Side-chain changes in a minibinder against RNA 2',3'-cyclic phosphodiesterase

The binder covers a patch of strands and loops on a Bacillaceae RNA 2',3'-cyclic phosphodiesterase, where aromatic side chains lie alongside positively charged arginines and lysines. All structures and binding effects here are computed and would need confirming by experiment.

Target sequence: MNLPHYFIALPLPDFLKEQYASWQRALKDKLPYKQWTHPEDLHITLKFLGAVEEKQFQTLKQSIKTIENVHAFPLTAEPLGTFGHPEKPRVLWAGVERKHELIRLQKTIEEIAVKVGLQQEKRAYLPHITLAKKWTGGAQDLSGLKQNYTGRQTFKVKQVVIYRIHPGKSPTYQVVAAYDLTRGGDVNGTAN

Starting design, a helical minibinder of 91 residues: SEEEDMRRIREEFERDMERIVEQYPEIAGLSEEEIRKKAKEDTELYLEDYDIRLAENGKSGLMSKLLDELEEIAEKAKKRMIEAALEAKKQ

Backbone model:
């Protein structure tokens, strides 16, 4: 009856999920967020899809396979940040480097999705990793606290996934397709 | 403009909720408990969608307030979903 809802994303490696789970545990007693992202749900969104009909979804899955020709690339996770009112921010996130390879990958996925009939996103892409959302308390100055969460970690982007959303479950997102990027694309003098 | 985008998003969400409400007579065969659980799940699905879609827009206080308003719209729609299925159940 209801169509499945999906989005396309980068999954995180285990060591980052563990780091962010540790940050979340330390922050839960200090910040009044209603929802804390389950560590297995942590991700970097590439493209929101919404409700997708079965035939269109199968076409999308087949069309996205072309991204397997994209070379895996390094990406840096960046310090803690927020979206929303600065003293009551709706979203707490960890930053993501705006690397050219990431922006190009996102654009390629956007173009594939539009070509199979899905809606184009017109807003600028701002990659991030949501840690918590829905502020419920009074205003706070977050500047001193953010200074304790400035670690930067480099990891390799190796895989793109399609997640299905299962409301009311924890973890909420199910991998329904996975695409491995091309490995070993290092050229002389360009390792990493 | 941001205000025009907010109005468009609110209207889109309202249309999504109305489309689901119109489908609810089709599940009149489920128990009342199952109908209520499904209505909760359906509204939560769309709220999660809009949260994912609009996460970046939470920078502005106006857009954050819009997302809270969508929760109110969803609550009203949930009541209508349940009512539609229970009314059809009487038939």
């Amino acid at each position: 009856m209801n169509l499945p809802h999906y989005f396309i994303a980068l999954p995180l490696p285990d060591f980052l999920k563990e780091q962010y789970a540790s940050w979340q545990r330390a922050l839960k007693d200090k910040l009044p967020y209603k929802q804390w992202t389950h560590p297995e749900d942590l991700h970097i969104t590439l493209k929101f899809l919404g409700a997708v009909e079965e035939k269109q979804f199968q076409t999308l899955k087949q069309s996205i396979k072309t991204i397997e020709n994209v070379h895996a690339f390094p990406l840096t996770a960046e310090p803690l940040g927020t979206f929303g009112h600065p003293e009551k921010p709706r979203v707490l996130w960890a930053g993501v480097e705006r690397k050219h390879e990431l922006i190009r990958l996102q654009k390629t996925i956007e173009e594939i999705a539009v070509k199979v009939g899905l809606q184009q996103e017109k807003r600028a892409y701002l990659p991030h990793i949501t840690l918590a959302k829905k502020w419920t308390g009074g205003a706070q100055d977050l500047s001193g606290l953010k200074q304790n969460y400035t670690g930067r970690q480099t990891f390799k982007v190796k895989q793109v996934v399609i997640y299905r959303i299962h409301p009311g479950k924890s973890p909420t997102y199910q991998v329904v397709a996975a695409y491995d990027l091309t490995r070993g694309g290092d050229v002389n003098g360009t390792a990493n | 403009s941001e205000e025009e985008d907010m109005r468009r998003i609110r209207e889109e969400f309202e249309r999504d909720m109305e489309r689901i409400v119109e489908q609810y007579p089709e599940i009149a065969g489920l128990s009342e408990e199952e109908i209520r659980k499904k209505a909760k799940e359906d509204t939560e699905l769309y709220l999660e969608d809009y949260d994912i879609r609009l996460a970046e827009n939470g920078k502005s206080g106006l857009m954050s307030k819009l997302l809270d308003e969508l929760e109110e719209i969803a609550e009203k729609a949930k009541k209508r979903m349940i009512e539609a299925a229970l009314e059809a159940k009487k038939q």

Each design is compared with the baseline, the best design so far. Residues belong to the binder unless introduced as the target's.

1. Problem: Asp49 hydrogen-bonds to target His5 and touches target Phe48, while Asn57 meets target Arg123. What do Asp49Ser and Asn57His do? Solution: The design comes out far ahead in the prediction and becomes the baseline. Ser49 keeps both partners, and His57 adds a hydrogen bond to target Arg123. Removing a charge beside an aromatic ring may make burial easier, though neither change is tested alone.

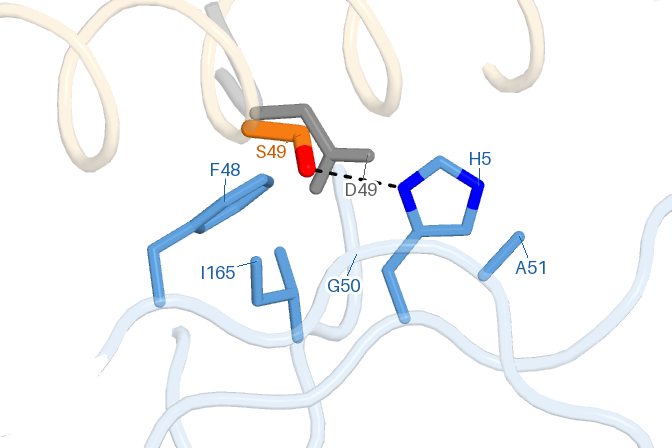
Asp49Ser near target His5 and Phe48, with the old side chain gray, the new one orange and target residues blue. Dashes in these pictures mark polar contacts in a single prediction; the text goes by what most predictions agree on, which may be fewer bonds.

2. Problem: His57 hydrogen-bonds to target Arg123, and Ser64 touches target Arg90. How do His57Ser and Ser64Tyr fare? Solution: The prediction is about level, so the baseline stays. Ser57 keeps the hydrogen bond and Tyr64 also reaches target Phe83, but Asp51 loses its salt bridge to target Arg90. Gains and losses may cancel.

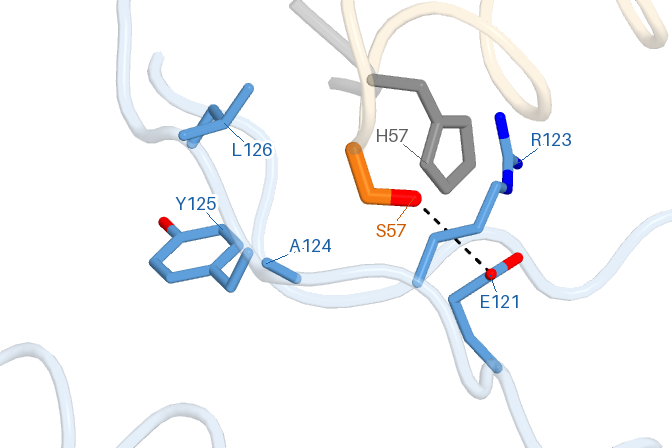
His57Ser beside target Glu121 and Arg123.

3. Problem: Asp5 and Ile9 graze target Arg123, Ile20 meets target Asn2, and Leu45 nestles against target His5, Ile165 and Pro167. What follows from Asp5Phe, Ile9Trp, Ile20Ser and Leu45Trp? Solution: This design falls far behind in the prediction and is dropped. No reliable bound arrangement emerges. Tryptophan may be too bulky at position 45, or the first-helix changes may disturb the fold.

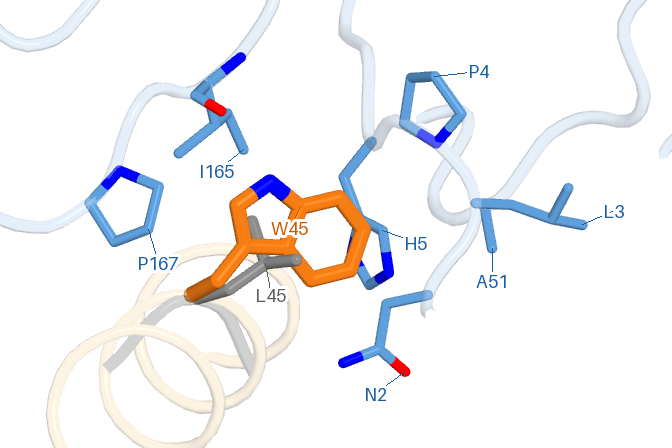
Leu45Trp, drawn on the baseline's pose, near target His5, Ile165 and Pro167.

4. Problem: Lys38 touches target Met1, Asp42 hydrogen-bonds to target Asn2, and Leu67 rests against target Arg90, which pairs with Asp68. What about Lys38Arg, Asp42Asn, Leu67Tyr and Asp68Lys? Solution: The prediction puts them far behind, and the baseline holds. The binder cannot be placed with confidence. Lys68 plausibly turns attraction to the arginine into repulsion, although the other changes may contribute.

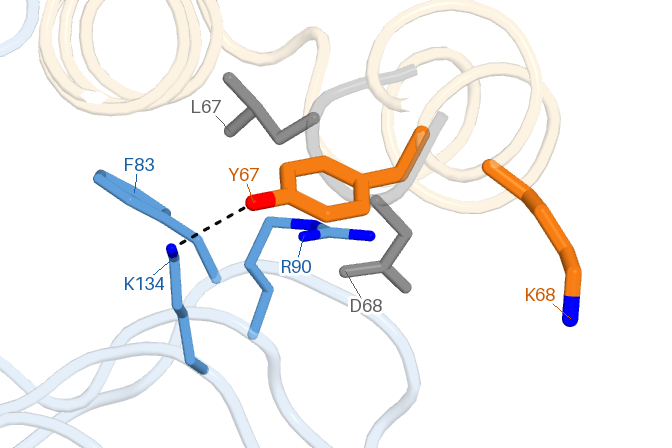
Leu67Tyr and Asp68Lys with target Phe83, Arg90 and Lys134.

5. Problem: Ile52, in the second helix, sits against target Phe7, Phe48, Ile165 and Tyr173, while loop residue Ser60 brushes target Gly84. How do Ile52Val and Ser60Gly compare? Solution: They come out behind in the prediction and are not kept. Valine retains the aromatic neighbors but no longer reaches target Ile165. Poorer filling of this hydrophobic patch, or a looser loop with glycine, could be responsible.

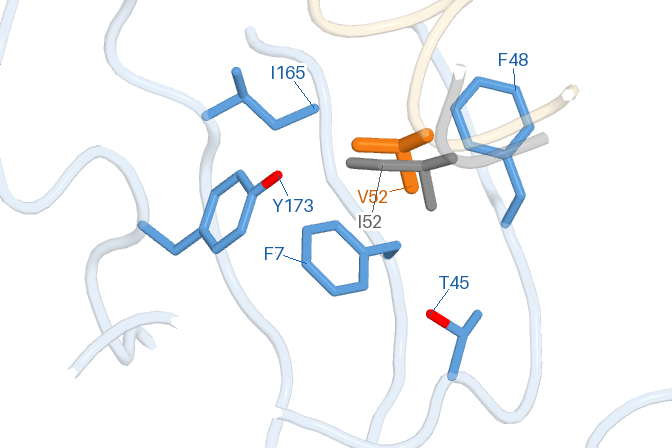
Ile52Val among target Phe7, Phe48, Ile165 and Tyr173.

6. Problem: Glu44 skims target Pro167 and Gly168, and Leu67 leans on target Arg90. Where do Glu44Ile and Leu67Ile land? Solution: They land far behind in the prediction, leaving the baseline in place. Ile44 settles against target Pro167, and Ile67 still meets target Arg90. These contacts do not explain the drop.

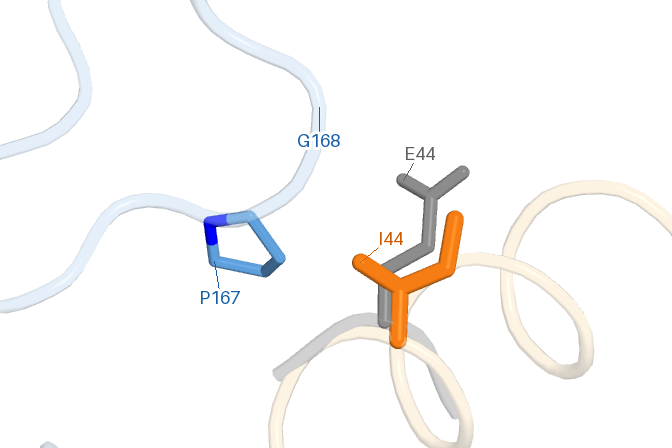
Glu44Ile beside target Pro167 and Gly168.

7. Problem: Tyr24 touches target Met1, Glu44 skims target Pro167, Lys59 meets target Phe83 and Gly84, and Ser64 contacts target Arg90. What comes of Tyr24Phe, Glu44Asp, Lys59Asn and Ser64Ala? Solution: The design is roughly even in the prediction and is not adopted. Phe24 loses steady contact, Asn59 touches target Phe83 and Leu126, and Asp44 and Ala64 keep similar neighbors. These positions seem fairly tolerant.

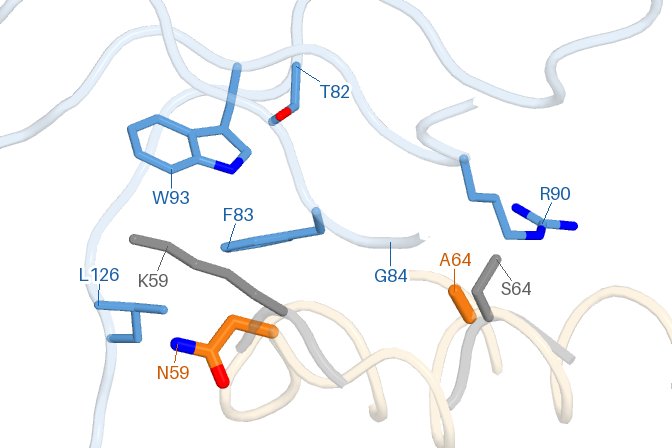
Lys59Asn and Ser64Ala near target Phe83, Arg90 and Leu126.

8. Problem: Asp5 grazes target Arg123, and Glu56 lightly contacts the target loop around Leu126. Lys59 touches target Phe83 and shares a backbone hydrogen bond with target Gly84, while Gly61 has no steady partner. What do Asp5Glu, Glu56Gln, Lys59Leu and Gly61Pro do? Solution: Together they come out far ahead in the prediction and form the new baseline. Gln56 hydrogen-bonds to the backbone of target Phe48, and its own backbone bonds to that of target Leu126. Glu5 lies against target Arg123, Leu59 preserves the lysine's contacts, and Pro61 meets target Gly84. A neutral residue 56 may seat more closely, and proline may steady the start of the third helix, but the credit cannot be divided.

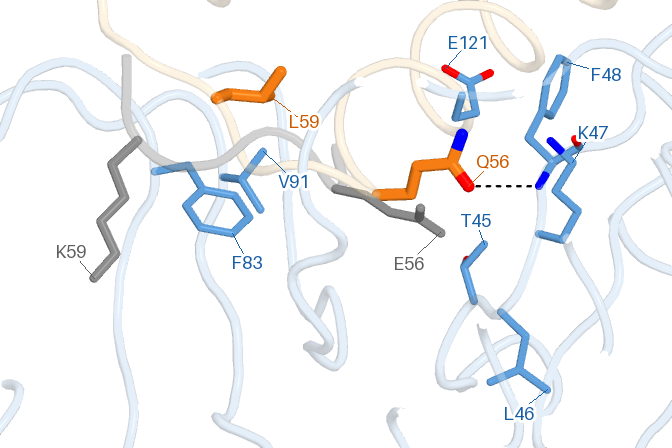
Glu56Gln and Lys59Leu with target Phe48 and Phe83.

9. Problem: Ile27 brushes target Met1, Leu54 brushes target Arg123, Gln56 bonds to target Phe48 and Leu126, and Glu71 forms salt bridges with target Arg90 and Lys134. How do Ile27Trp, Leu54Phe, Gln56Met and Glu71Leu fare? Solution: Little moves in the prediction, and the baseline stands. Both new rings make fuller contact, and Met56 lies along target Thr45, Leu46 and Lys47 while keeping the backbone bond to target Leu126. Added packing may offset the salt bridges lost at position 71.

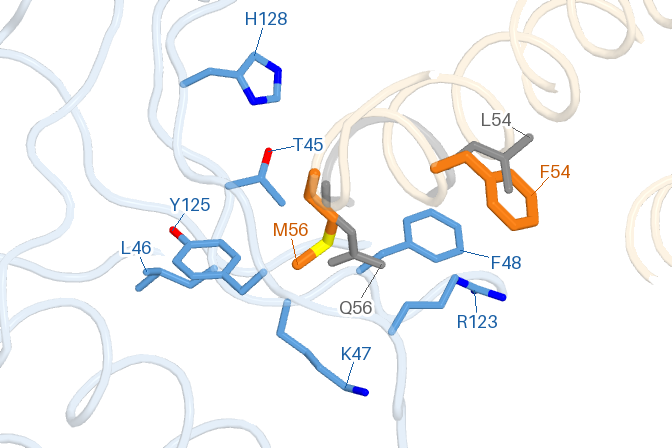
Gln56Met and Leu54Phe near target Thr45, Lys47 and Arg123.

10. Problem: Ile20 touches target Asn2, and His57 hydrogen-bonds to target Glu121, Arg123 and Ala124. What happens with Ile20Leu and His57Phe? Solution: The design comes out about level in the prediction and is set aside. Leu20 makes only slight contact, while Phe57 rests on target Glu121 and Arg123 without hydrogen bonds, suggesting that those bonds are dispensable.

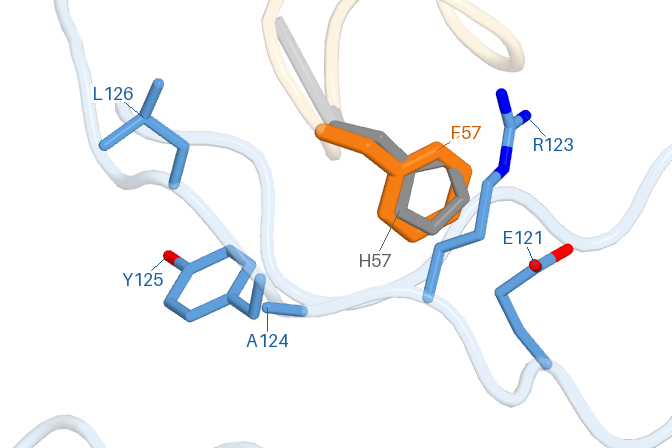
His57Phe beside target Glu121, Arg123 and Ala124.

11. Problem: Ile52 occupies the hydrophobic patch, Gln56 bonds to target Phe48 and Leu126, and Leu59 and Pro61 cover target Phe83 and Gly84. What results from Ile52Tyr, Gln56Met, Leu59His and Pro61Leu? Solution: The design ends far behind in the prediction and is discarded. Its position on the target is uncertain. Since design 9 accommodates Met56, crowding by Tyr52 or a disturbed loop seems the likelier cause.

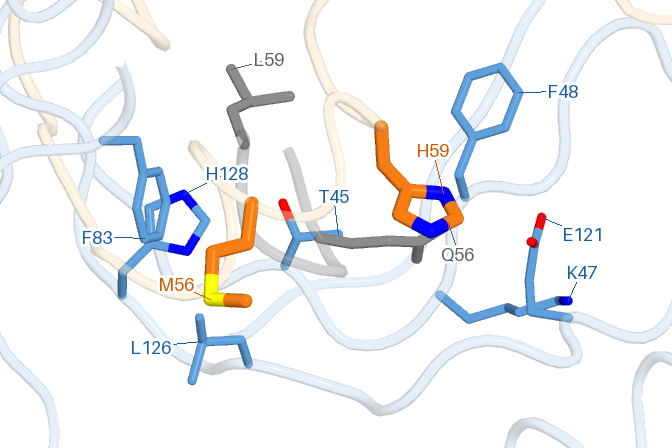
Gln56Met and Leu59His, drawn on the baseline's pose, near target Phe48, Phe83 and Leu126.

12. Problem: Glu5 touches target Arg123, Tyr46 meets target His5, Gly58 skims target Phe83, Arg123 and Leu126, and Asp68 pairs with target Arg90. How do Glu5Arg, Tyr46His, Gly58Asp and Asp68Gln compare? Solution: They finish behind in the prediction, so the baseline remains. His46 keeps its partner, but Arg5 brings like charge near target Arg123, Gln68 forms no salt bridge, and Leu59, next to Asp58, loses its backbone bond to target Gly84. Any of these could contribute.

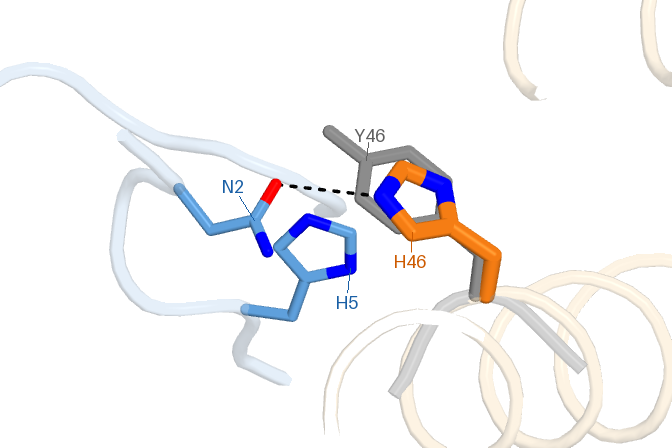
Tyr46His beside target Asn2 and His5.

13. Problem: Gln56 bonds to target Phe48 and Leu126, and Leu59 meets target Phe83 and Gly84. What do Gln56Pro and Leu59Ile do? Solution: The prediction is nearly a tie, and neither change is kept. Ile59 preserves the leucine's contacts. Pro56 touches target Thr45, Tyr125 and His128 and retains the backbone bond to target Leu126, which may matter more than glutamine's side-chain bond.

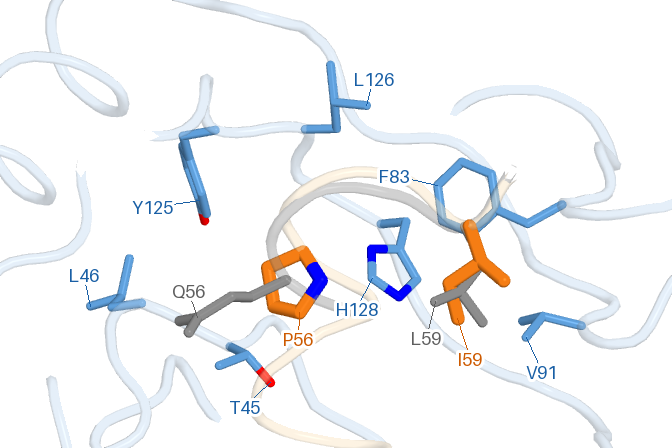
Gln56Pro and Leu59Ile with target Thr45, Phe83 and Leu126.

14. Problem: Glu44 grazes target Pro167, while Glu48 forms a salt bridge with target Lys133, hydrogen-bonds to target Tyr173 and touches target Ile165. What about Glu44Phe and Glu48Pro? Solution: The pair comes out far behind in the prediction and is dropped. Phe44 remains peripheral, Pro48 has no steady partner, and Leu45 loses contact with target Ile165. Besides removing polar contacts, proline probably distorts the second helix.

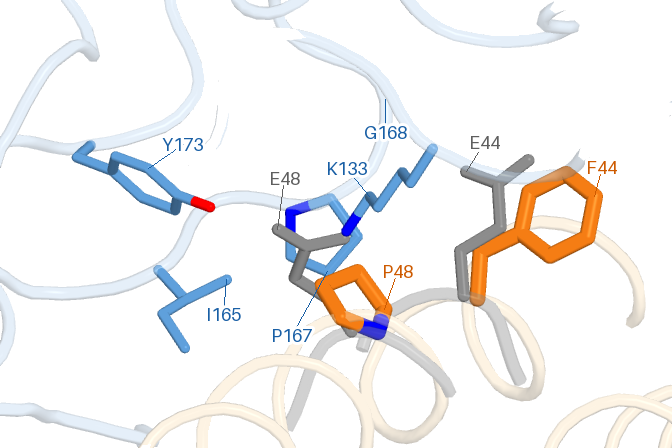
Glu48Pro and Glu44Phe near target Lys133, Pro167 and Tyr173.

15. Problem: Glu5 lies against target Arg123, and Glu44 skims target Pro167 and Gly168. How do Glu5Tyr and Glu44Arg fare? Solution: They come out about even in the prediction, and the baseline stays. Both new residues keep the old contacts, so negative charge appears unnecessary at either position.

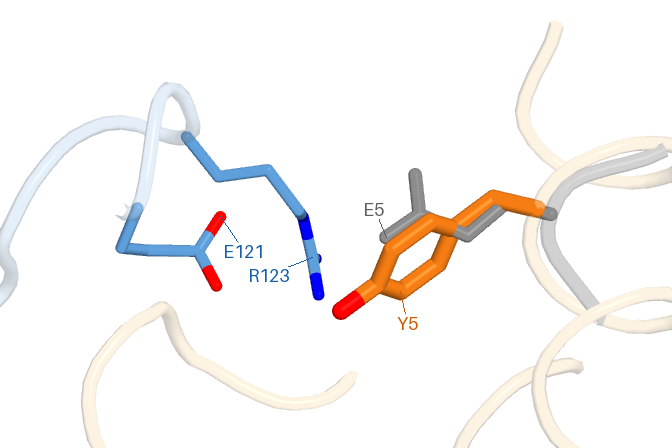
Glu5Tyr beside target Glu121 and Arg123.

Design 8 is the best overall, far ahead of the start in the prediction. It carries Asp5Glu, Asp49Ser, Glu56Gln, Asn57His, Lys59Leu and Gly61Pro.

Final sequence: SEEEEMRRIREEFERDMERIVEQYPEIAGLSEEEIRKKAKEDTELYLESYDIRLAQHGLSPLMSKLLDELEEIAEKAKKRMIEAALEAKKQ

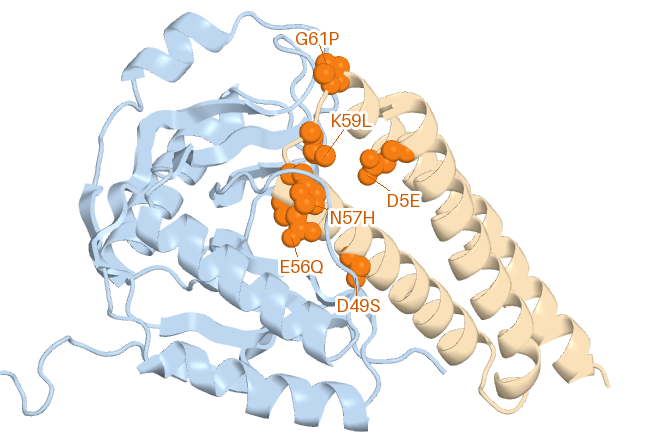
The final complex, with the target pale blue, the binder pale orange and side chains that differ from the start as orange spheres.

The predictions favor an intact second helix, with medium-sized hydrophobic residues at 45 and 52 against target His5, Phe7, Phe48, Ile165 and Tyr173. Acidic residues at 48, 51 and 68 complement target Arg90 and Lys133. The favored combinations have a small polar residue at 49, a neutral residue at 56 whose backbone reaches target Leu126, leucine or isoleucine at 59, and proline at 61. Positions 5, 57 and 64 accept varied side chains.

The predictions argue against proline at 48, bulky rings at 45 or 52, a smaller residue at 52, replacing Leu67, and removing the negative charge at 68, although each caution rests on designs with several changes.